The target was a DUF2635 domain-containing protein from Burkholderiales, possibly one domain of a longer chain. Its binding site combined a helical stretch, bearing both hydrophobic and charged side chains, with neighbouring loops.

Target sequence: MKIKPAPGLKVRDPVTKQFIGDEHEADERDLYWHCRLRDGDVVPADSQEEPVDPVTSRNSGAKA

The binder was an antibody Fv, numbered here sequentially along each chain.

Starting heavy and light chains: VH: QVQLVQSGPEVKKPGASVKVSCKASGYTFTSFFISWVRQAPGQGLEWLGWIDPSDGETNYAQKFQGRVTMTTDTSTSTASMELRSLRSDDTAVYYCARMDHGSARGDDEDNKFGLDPWGQGTLVTVSS VL: DIQMTQSPVSLSASVGDRVTITCRASQSIYKFLNWYQQKPGRAPKLLIYYTSNLQTGGPSRFSGRGSETEFSLTISSLQPEDFATYYCQQNYDILSTFGQGTKLEIK

Folding the sequences together gives this model.
Amino acid sequence: MKIKPAPGLKVRDPVTKQFIGDEHEADERDLYWHCRLRDGDVVPADSQEEPVDPVTSRNSGAKA
Amino acid sequence: QVQLVQSGPEVKKPGASVKVSCKASGYTFTSFFISWVRQAPGQGLEWLGWIDPSDGETNYAQKFQGRVTMTTDTSTSTASMELRSLRSDDTAVYYCARMDHGSARGDDEDNKFGLDPWGQGTLVTVSS
Amino acid sequence: DIQMTQSPVSLSASVGDRVTITCRASQSIYKFLNWYQQKPGRAPKLLIYYTSNLQTGGPSRFSGRGSETEFSLTISSLQPEDFATYYCQQNYDILSTFGQGTKLEIK
């Protein structure tokens, strides 16, 4: 699937350590990108440029 | 301190169901996934699935699809796993464990999908 | 599903030895690999996450390395308390899997 950062965010690929562009290809079974979509850090590449509500049901980056 | 405390041991007959509970404390329950892992006597670790307490999303290992149901109760910070149609080879210690789901925010985005901490384990024995 | 194969299945070593345990994935998991230590009668304990990060409170004699399909856990100077079974786990795929385990016995 193709993804892009949510509006106003820069997102790194954990493999390459580079910021992703507006047409980044991610494996649908990739747990990292699955969680980034659910957390609202990335959106489908063809989505409109509206802010995703990134924490309506999750706490991204929470650590003990 | 972060803790997961599991329900006590169970003895079941083949064909029955079992429900194991896991009460979390010391952290924000909805901010982490709960993973379930089992270990048959003398055997290795076998992953069953995980649940996101924030919205109830589940992902189950194919072997258990159709026989397992994972749920959470956020008002009690409790995760539960139910295994149906029990067989003797379901005899195992069942563990819950907390799973970090990572973050894209910050400069050093390490993946922390590690399981920490683990519950103490619940022995489920299935015998005639 | 991504299969994780550990070797050796078991080994014995002396206190002070350098020990290396390997884990191989059936396809690339990049660096999404964790190591766990389990002592008899106890729950597993996270030892290393994301290939090479030592969990807080873990002994510095443990180190991890690897990428893609080949990974290893090294104990630089084996101690008596390191008698345990060690498991690798991939979390690249939504459906996680464990290696079969490596039992380490101390002579």
């Amino acid at each position: 699937m193709k993804i892009k950062p949510a509006p106003g965010l820069k997102v790194r690929d954990p493999v390459t350590k580079q910021f992703i562009g507006d047409e980044h290809e991610a494996d649908e079974r990739d747990l990292y990108w699955h969680c980034r979509l659910r957390d609202g850090d990335v959106v489908p590449a063809d989505s409109q440029e509206e802010p995703v509500d990134p924490v309506t049901s999750r706490n991204s980056g929470a650590k003990a | 301190q972060v803790q997961l405390v599991q329900s006590g041991p169970e003895v079941k007959k083949p064909g029955a169901s079992v429900k194991v509970s896991c009460k979390a404390s010391g952290y924000t329950f909805t901010s982490f996934f709960i993973s379930w892992v089992r270990q048959a006597p003398g055997q290795g670790l076998e992953w069953l699935g995980w649940i996101d307490p924030s919205d109830g999303e589940t992902n189950y290992a194919q072997k258990f699809q159709g026989r397992v149901t994972m749920t959470t109760d956020t008002s009690t910070s409790t995760a539960s796993m139910e295994l149906r149609s029990l067989r003797s080879d379901d005899t195992a210690v069942y563990y819950c464990a907390r799973m970090d789901h990572g973050s894209a925010r910050g400069d050093d985005e390490d993946n922390k999908f590690g399981l920490d901490p683990w519950g103490q384990g619940t022995l489920v024995t299935v015998s005639s | 599903d991504i299969q994780m194969t550990q070797s050796p299945v078991s080994l014995s070593a002396s206190v002070g030895d350098r020990v290396t345990i390997t884990c191989r994935a059936s396809q690339s998991i990049y660096k999404f690999l964790n190591w766990y230590q389990q002592k008899p009668g106890r729950a597993p304990k996270l030892l290393i996450y994301y290939t090479s990060n030592l969990q807080t409170g873990g002994p510095s004699r443990f180190s991890g390395r690897g990428s893609e399909t080949e990974f290893s856990l090294t104990i630089s100077s084996l101690q008596p308390e390191d008698f345990a079974t060690y498991y690798c786990q991939q979390n690249y795929d939504i459906l996680s899997t464990f290696g079969q385990g490596t039992k380490l016995e101390i002579k």

The target's helix presented Leu31, Tyr32, His34, Cys35, Arg36, Arg38 and Asp39, while its loops supplied Pro14, Val15, Arg29, Asp30 and Asp41, among others. All structures and binding outcomes were computed, and none was tested by experiment. Each variant was built on and compared with the reference, meaning the best design up to that point.

The heavy Phe113Tyr variant was predicted to bind about as well as the starting design. This CDR-H3 ring lay against target Leu31 and Tyr32 with or without the hydroxyl, which found no partner on the target. The reference stayed as it was.

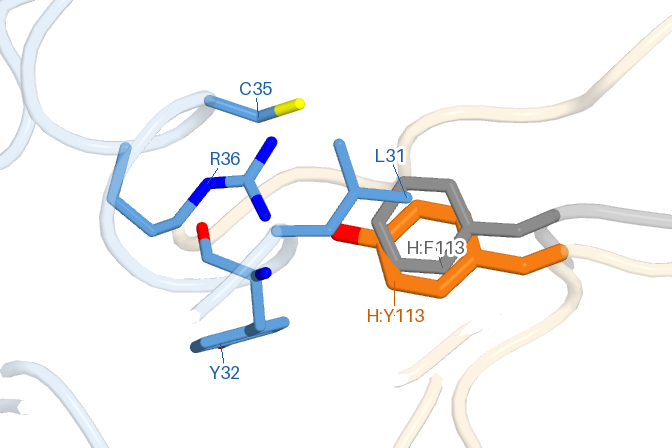
Heavy Phe113Tyr near target Leu31, Tyr32, Cys35 and Arg36, with the old side chain gray, the new one orange and target residues blue. In every panel, a dashed line is a polar contact in that particular model; some don't hold up in repeat predictions, and the text doesn't count them.

Computed binding strength for light Tyr30Met, in CDR-L1, seemed lower than for the reference. Tyrosine had rested on target Val15. The methionine variant could not be placed reliably, so contacts offered no explanation, and it was dropped.

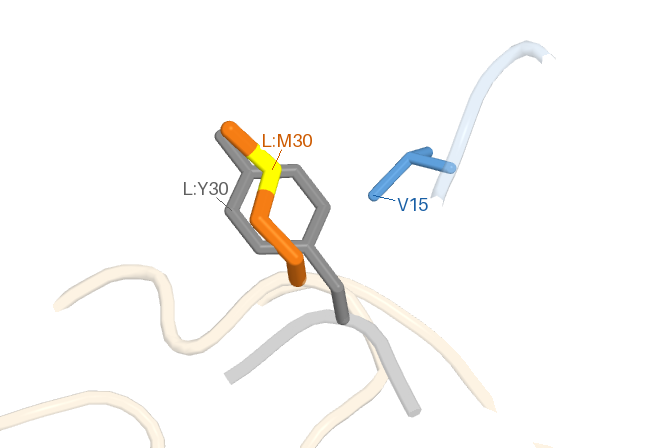
Light Tyr30Met beside target Val15.

Put simply, light Asn91Leu with light Ile94Glu was predicted to make the binder stick less tightly. In CDR-L3, Asn91 had touched target Leu31, while Ile94 had nestled against Arg29, Leu31 and His34. A carboxylate might suit that partly hydrophobic spot poorly, but the pose was uncertain and neither mutation was tested alone. The pair was rejected.

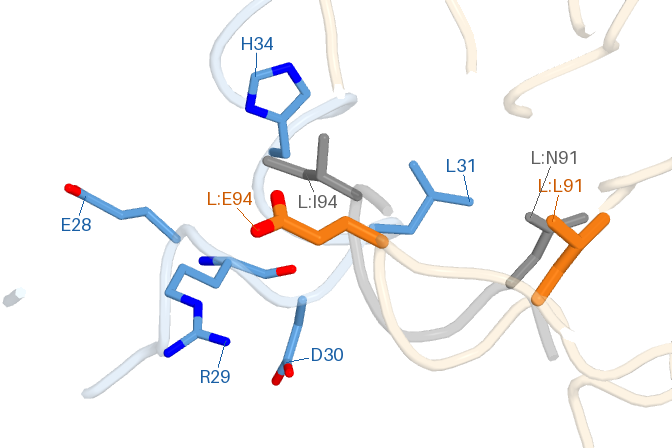
Light Asn91Leu and Ile94Glu near target Arg29, Asp30, Leu31 and His34.

The model suggested that heavy Phe32Gln with heavy Gly102Ser left recognition about unchanged. Position 32, in CDR-H1, had no stable contact either way. In CDR-H3, Gly102 had made a backbone hydrogen bond to target Arg36, whereas serine only grazed Arg36 and Asp39. Heavy Ala104 also left target Asp41. These losses apparently cost little, and the reference was retained.

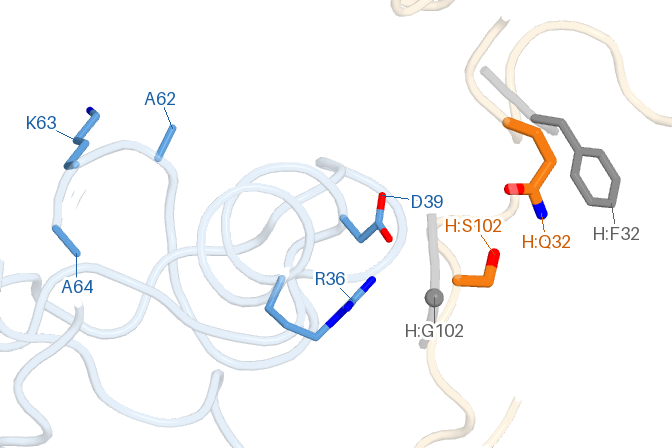
Heavy Gly102Ser and Phe32Gln, shown with target Arg36, Asp39 and Lys63.

Once heavy Asp100Phe and Gly102Glu were combined with light Tyr30Arg and Leu95Pro, the predicted interaction was severely undermined. Asp100 had made no lasting contact, but the other three had met target Arg36, Val15 and Arg29, respectively. No dependable pose emerged to single out a cause, and the set was discarded.

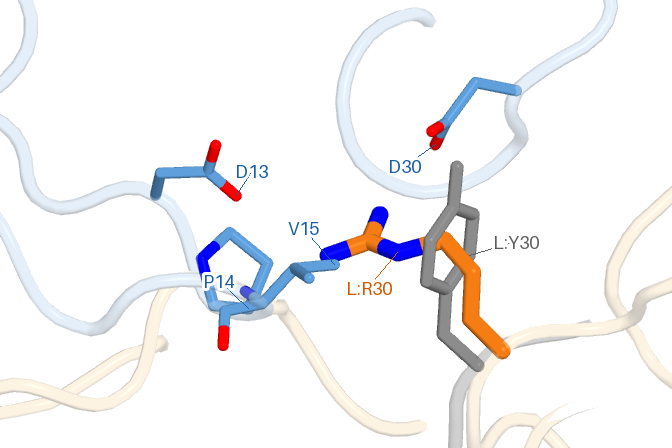
Light Tyr30Arg, laid onto the earlier design's pose, near target Pro14, Val15 and Asp30.

The light Ile94Phe variant probably bound worse, according to the prediction, and was not kept. Isoleucine had hydrogen-bonded backbone to backbone with target Arg29 while fitting against Arg29, Leu31 and His34. Phenylalanine is hydrophobic too, so shape may have mattered, although the new pose was too uncertain to confirm this.

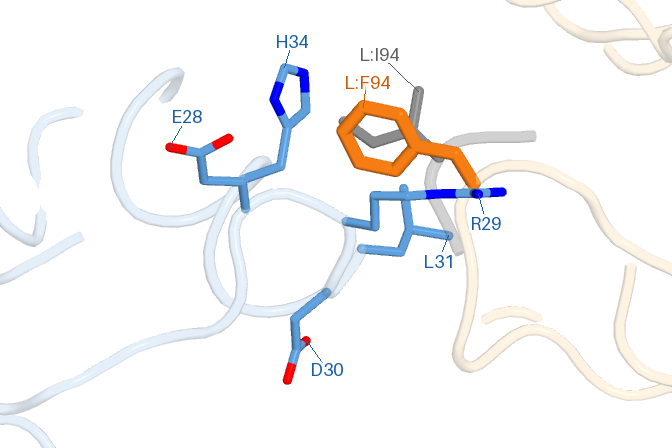
Light Ile94Phe among target Arg29, Leu31 and His34.

Predicted binding strength for heavy Asp100Ser was far higher than for the reference. Neither side chain held a steady contact with the target. Further along CDR-H3, however, heavy Ala104 and Arg105 gained backbone hydrogen bonds to target Arg12, and heavy Gly106 gained one to Lys17. Replacing the charged residue with a small neutral one presumably let the loop settle differently, an example of how a residue can matter indirectly. This variant became the reference.

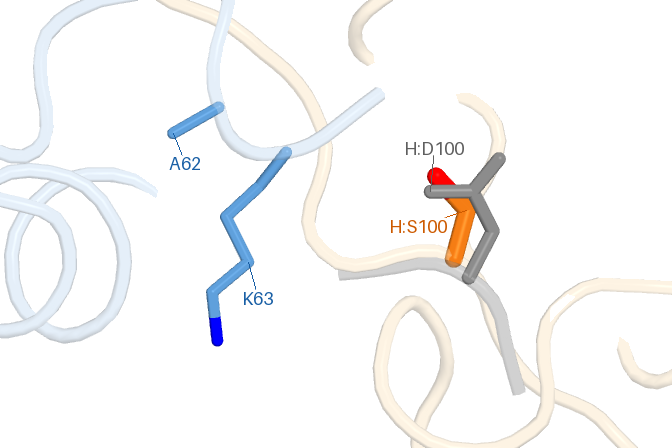
Heavy Asp100Ser, shown with target Ala62 and Lys63.

Heavy Trp50Gly, in CDR-H2, was expected to make the binder stick less tightly. The broad indole ring had covered target Leu31 and His34, and glycine reached neither. A new contact between heavy His101 and target Asp39 apparently did not compensate, so tryptophan stayed.

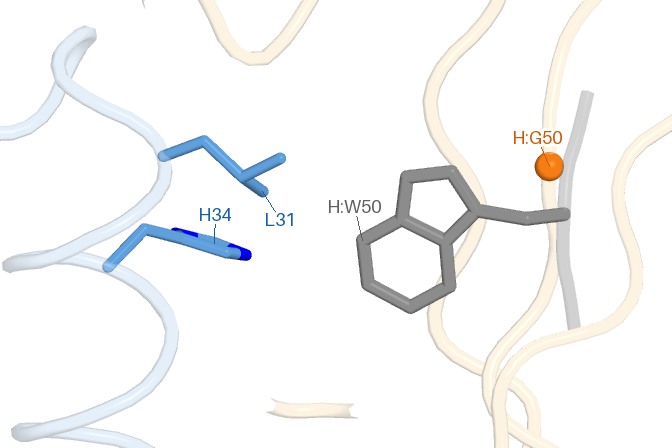
Heavy Trp50Gly opposite target Leu31 and His34.

The model suggested that heavy Gly102Leu greatly hindered recognition. The backbone bond to target Arg36 disappeared, and leucine merely brushed Arg36 and Asp39. The pose shifted, and heavy Asp55 and Glu57 lost their salt bridges to target Arg38, although heavy Ser54 and His101 made new contacts with it. A bulky side chain here seemed to displace the binder, and glycine was kept.

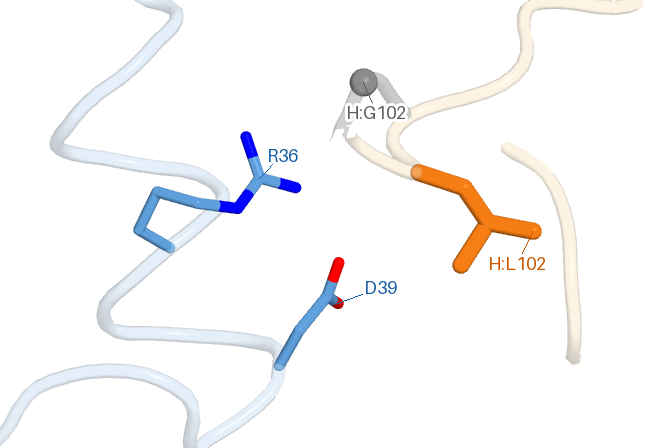
Heavy Gly102Leu beside target Arg36 and Asp39.

Once heavy Ser103Val and Asn111Ala were made along with light Asp93Gly and Leu95Tyr, the modelled interaction was much weaker. Position 103 lost its backbone bond to target Tyr32, and position 111 its faint touch on Pro14 and Tyr32. The light chain gave up the Asp93 salt bridge and the Leu95 packing, both with target Arg29. Heavy Arg105 and Gly106 also lost their bonds to the target. The damage could not be assigned to one mutation, and none was carried forward.

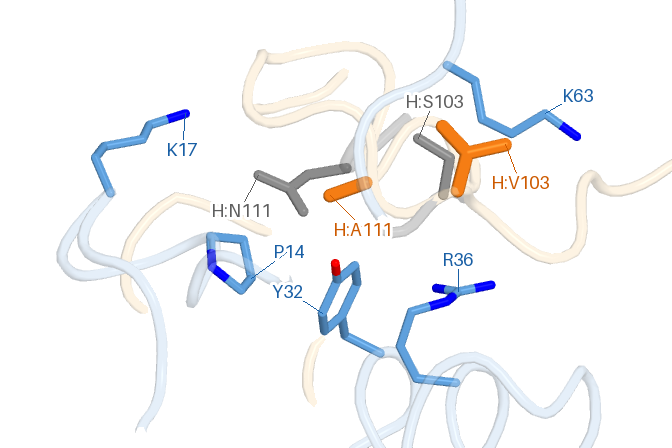
Heavy Ser103Val and Asn111Ala near target Pro14, Lys17, Tyr32 and Arg36.

The variant pairing heavy Asp52Glu with light Tyr50Phe was predicted to bind better. Glutamate, one methylene longer, preserved the CDR-H2 salt bridge to target Arg38 and also packed against it. Heavy Phe33 gained packing on that arginine, while heavy Glu57 lost its own. In CDR-L2, phenylalanine lacked the hydroxyl that had bonded to the backbone of target Pro14. A closer fit around Arg38 was a plausible explanation, though the mutations were never separated. Both entered the reference.

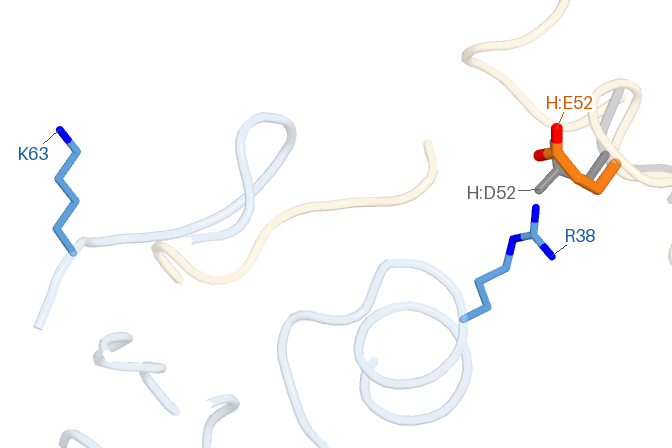
Heavy Asp52Glu with target Arg38 and Lys63.

Binding strength for heavy Gly102Gln was computed to be far below that of the reference. The backbone bond to target Arg36 survived, but heavy Glu57 lost its links to His34 and Arg38, and heavy Ser103 its bond to Tyr32. New contacts, including a salt bridge from heavy Arg105 to target Asp41, apparently fell short. A long side chain seemed disruptive even when polar, and the variant was rejected.

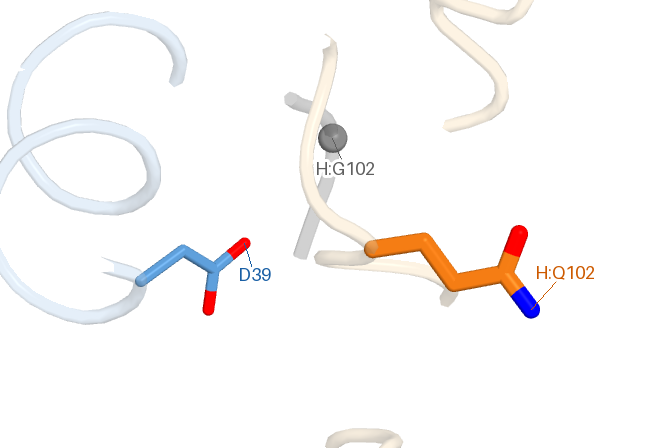
Heavy Gly102Gln near target Asp39, with the old binder laid onto the new pose.

Put simply, heavy Gly102Arg with heavy Phe113Leu was predicted to loosen binding greatly. Leucine still lay against target Leu31 and Tyr32, but arginine lost the bond to Arg36 and formed no salt bridge with nearby Asp39. Heavy Ser103 and Ala104 lost backbone bonds as well. The earlier single mutations made position 102 the likelier cause, and neither change was kept.

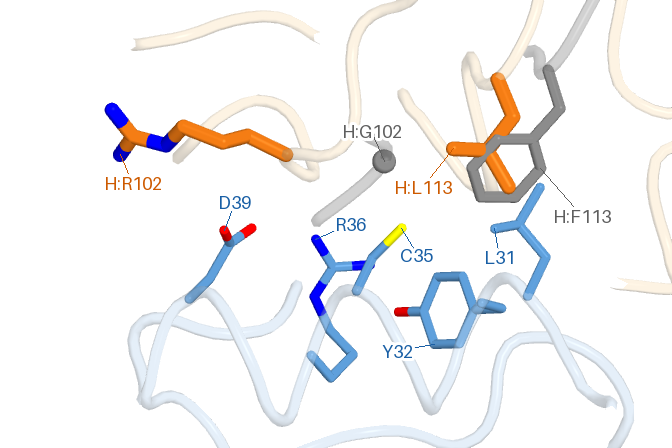
Heavy Phe113Leu and Gly102Arg near target Leu31, Tyr32, Arg36 and Asp39.

The model suggested that heavy His101Leu, Gly102Ser and Gly106Ser, together with light Asn91Ser, strongly hindered recognition. Positions 101 and 106 lost their backbone bonds to target Arg36 and Lys17, respectively, and light Ser91 scarcely reached Leu31. Heavy Ser102 kept its bond to Arg36 and packed against Tyr32. Since serine had been tolerated there before, the other mutations or their combination may have been responsible. The reference stood.

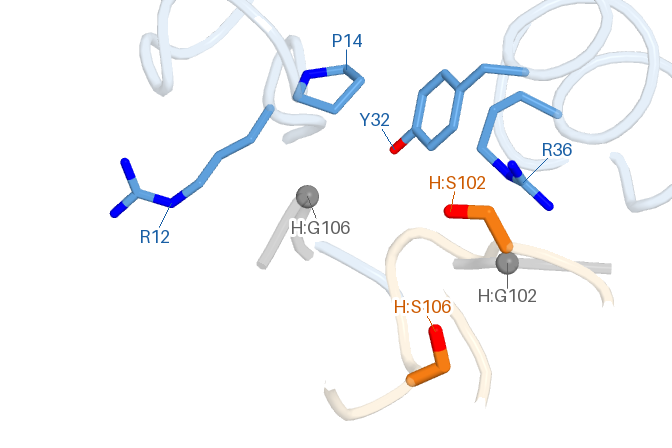
Heavy Gly102Ser and Gly106Ser near target Arg12, Pro14, Tyr32 and Arg36.

Once heavy Ala104Ser and Asn111Thr were joined by light Tyr30Gln and Tyr92Asn, the predicted interaction was strengthened. Ser104 traded alanine's packing and its backbone bond to target Arg12 for a hydrogen bond to Asp41. Thr111 packed against Tyr32 as well as Pro14, and light Gln30 still met Val15. Light Asn92 kept the backbone bond to Leu31 but dropped contacts with Asp27 and Asp30. Elsewhere, heavy Asp108 lost a salt bridge to target Lys17, and light Asp93 came close to the like-charged Asp30. This mixed balance did not clearly explain the gain, but all four mutations joined the reference.

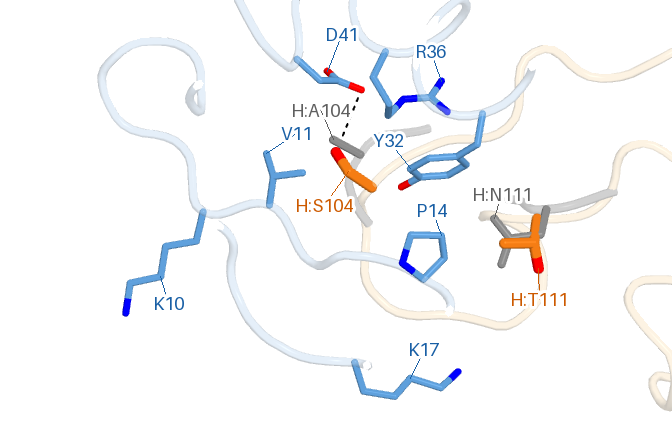
Heavy Ala104Ser and Asn111Thr near target Val11, Pro14, Tyr32 and Asp41.

The heavy Asp55Val variant was predicted to bind far worse and was discarded. Aspartate in CDR-H2 had formed a salt bridge with target Arg38, which uncharged valine could not replace. Heavy Met99, Ser103 and Ser104 also lost hold of target Leu31, Tyr32 and Asp41, respectively, suggesting that this charge pair steadied the wider interface.

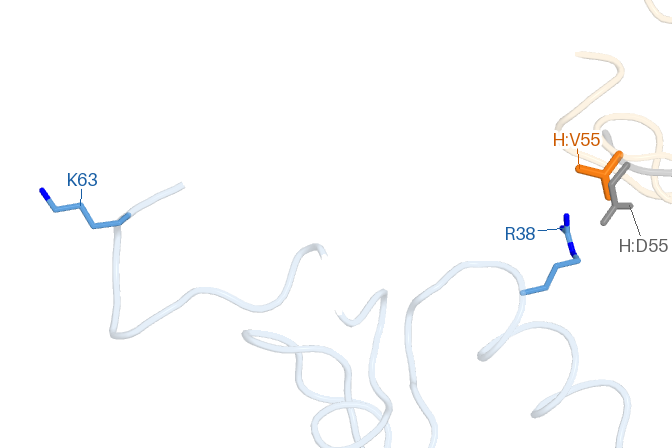
Heavy Asp55Val near target Arg38 and Lys63.

The best design overall carried heavy Asp52Glu, Asp100Ser, Ala104Ser and Asn111Thr with light Tyr30Gln, Tyr50Phe and Tyr92Asn. It was predicted, with a confidently modelled interface, to bind far better than the starting design.

Final heavy and light chains: VH: QVQLVQSGPEVKKPGASVKVSCKASGYTFTSFFISWVRQAPGQGLEWLGWIEPSDGETNYAQKFQGRVTMTTDTSTSTASMELRSLRSDDTAVYYCARMSHGSSRGDDEDTKFGLDPWGQGTLVTVSS VL: DIQMTQSPVSLSASVGDRVTITCRASQSIQKFLNWYQQKPGRAPKLLIYFTSNLQTGGPSRFSGRGSETEFSLTISSLQPEDFATYYCQQNNDILSTFGQGTKLEIK

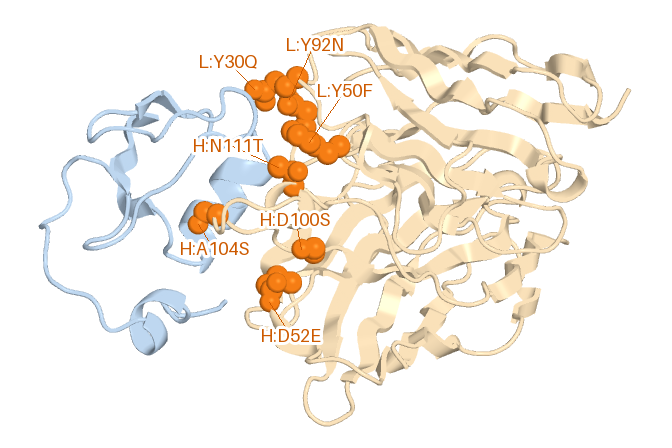
The whole final complex, with the target pale blue, the binder pale orange and side chains that differ from the start as orange spheres.

The predictions favored surrounding target Arg38 with carboxylates from heavy Glu52, Asp55 and Glu57. They also favored hydrophobic cover for target Leu31 and its neighbours, supplied by heavy Trp50, an aromatic ring at heavy 113 and isoleucine at light 94. In CDR-H3 they preferred serine at 100 and glycine at 102, with positions 101 to 103 making backbone bonds to target Arg36 and Tyr32. Small polar residues at heavy 104 and 111, glutamine at light 30 and asparagine at light 92 had support only as a group. The changes to avoid were side chains larger than serine at heavy 102, loss of the acid at heavy 55, removal of the heavy Trp50 ring, phenylalanine at light 94 and methionine at light 30.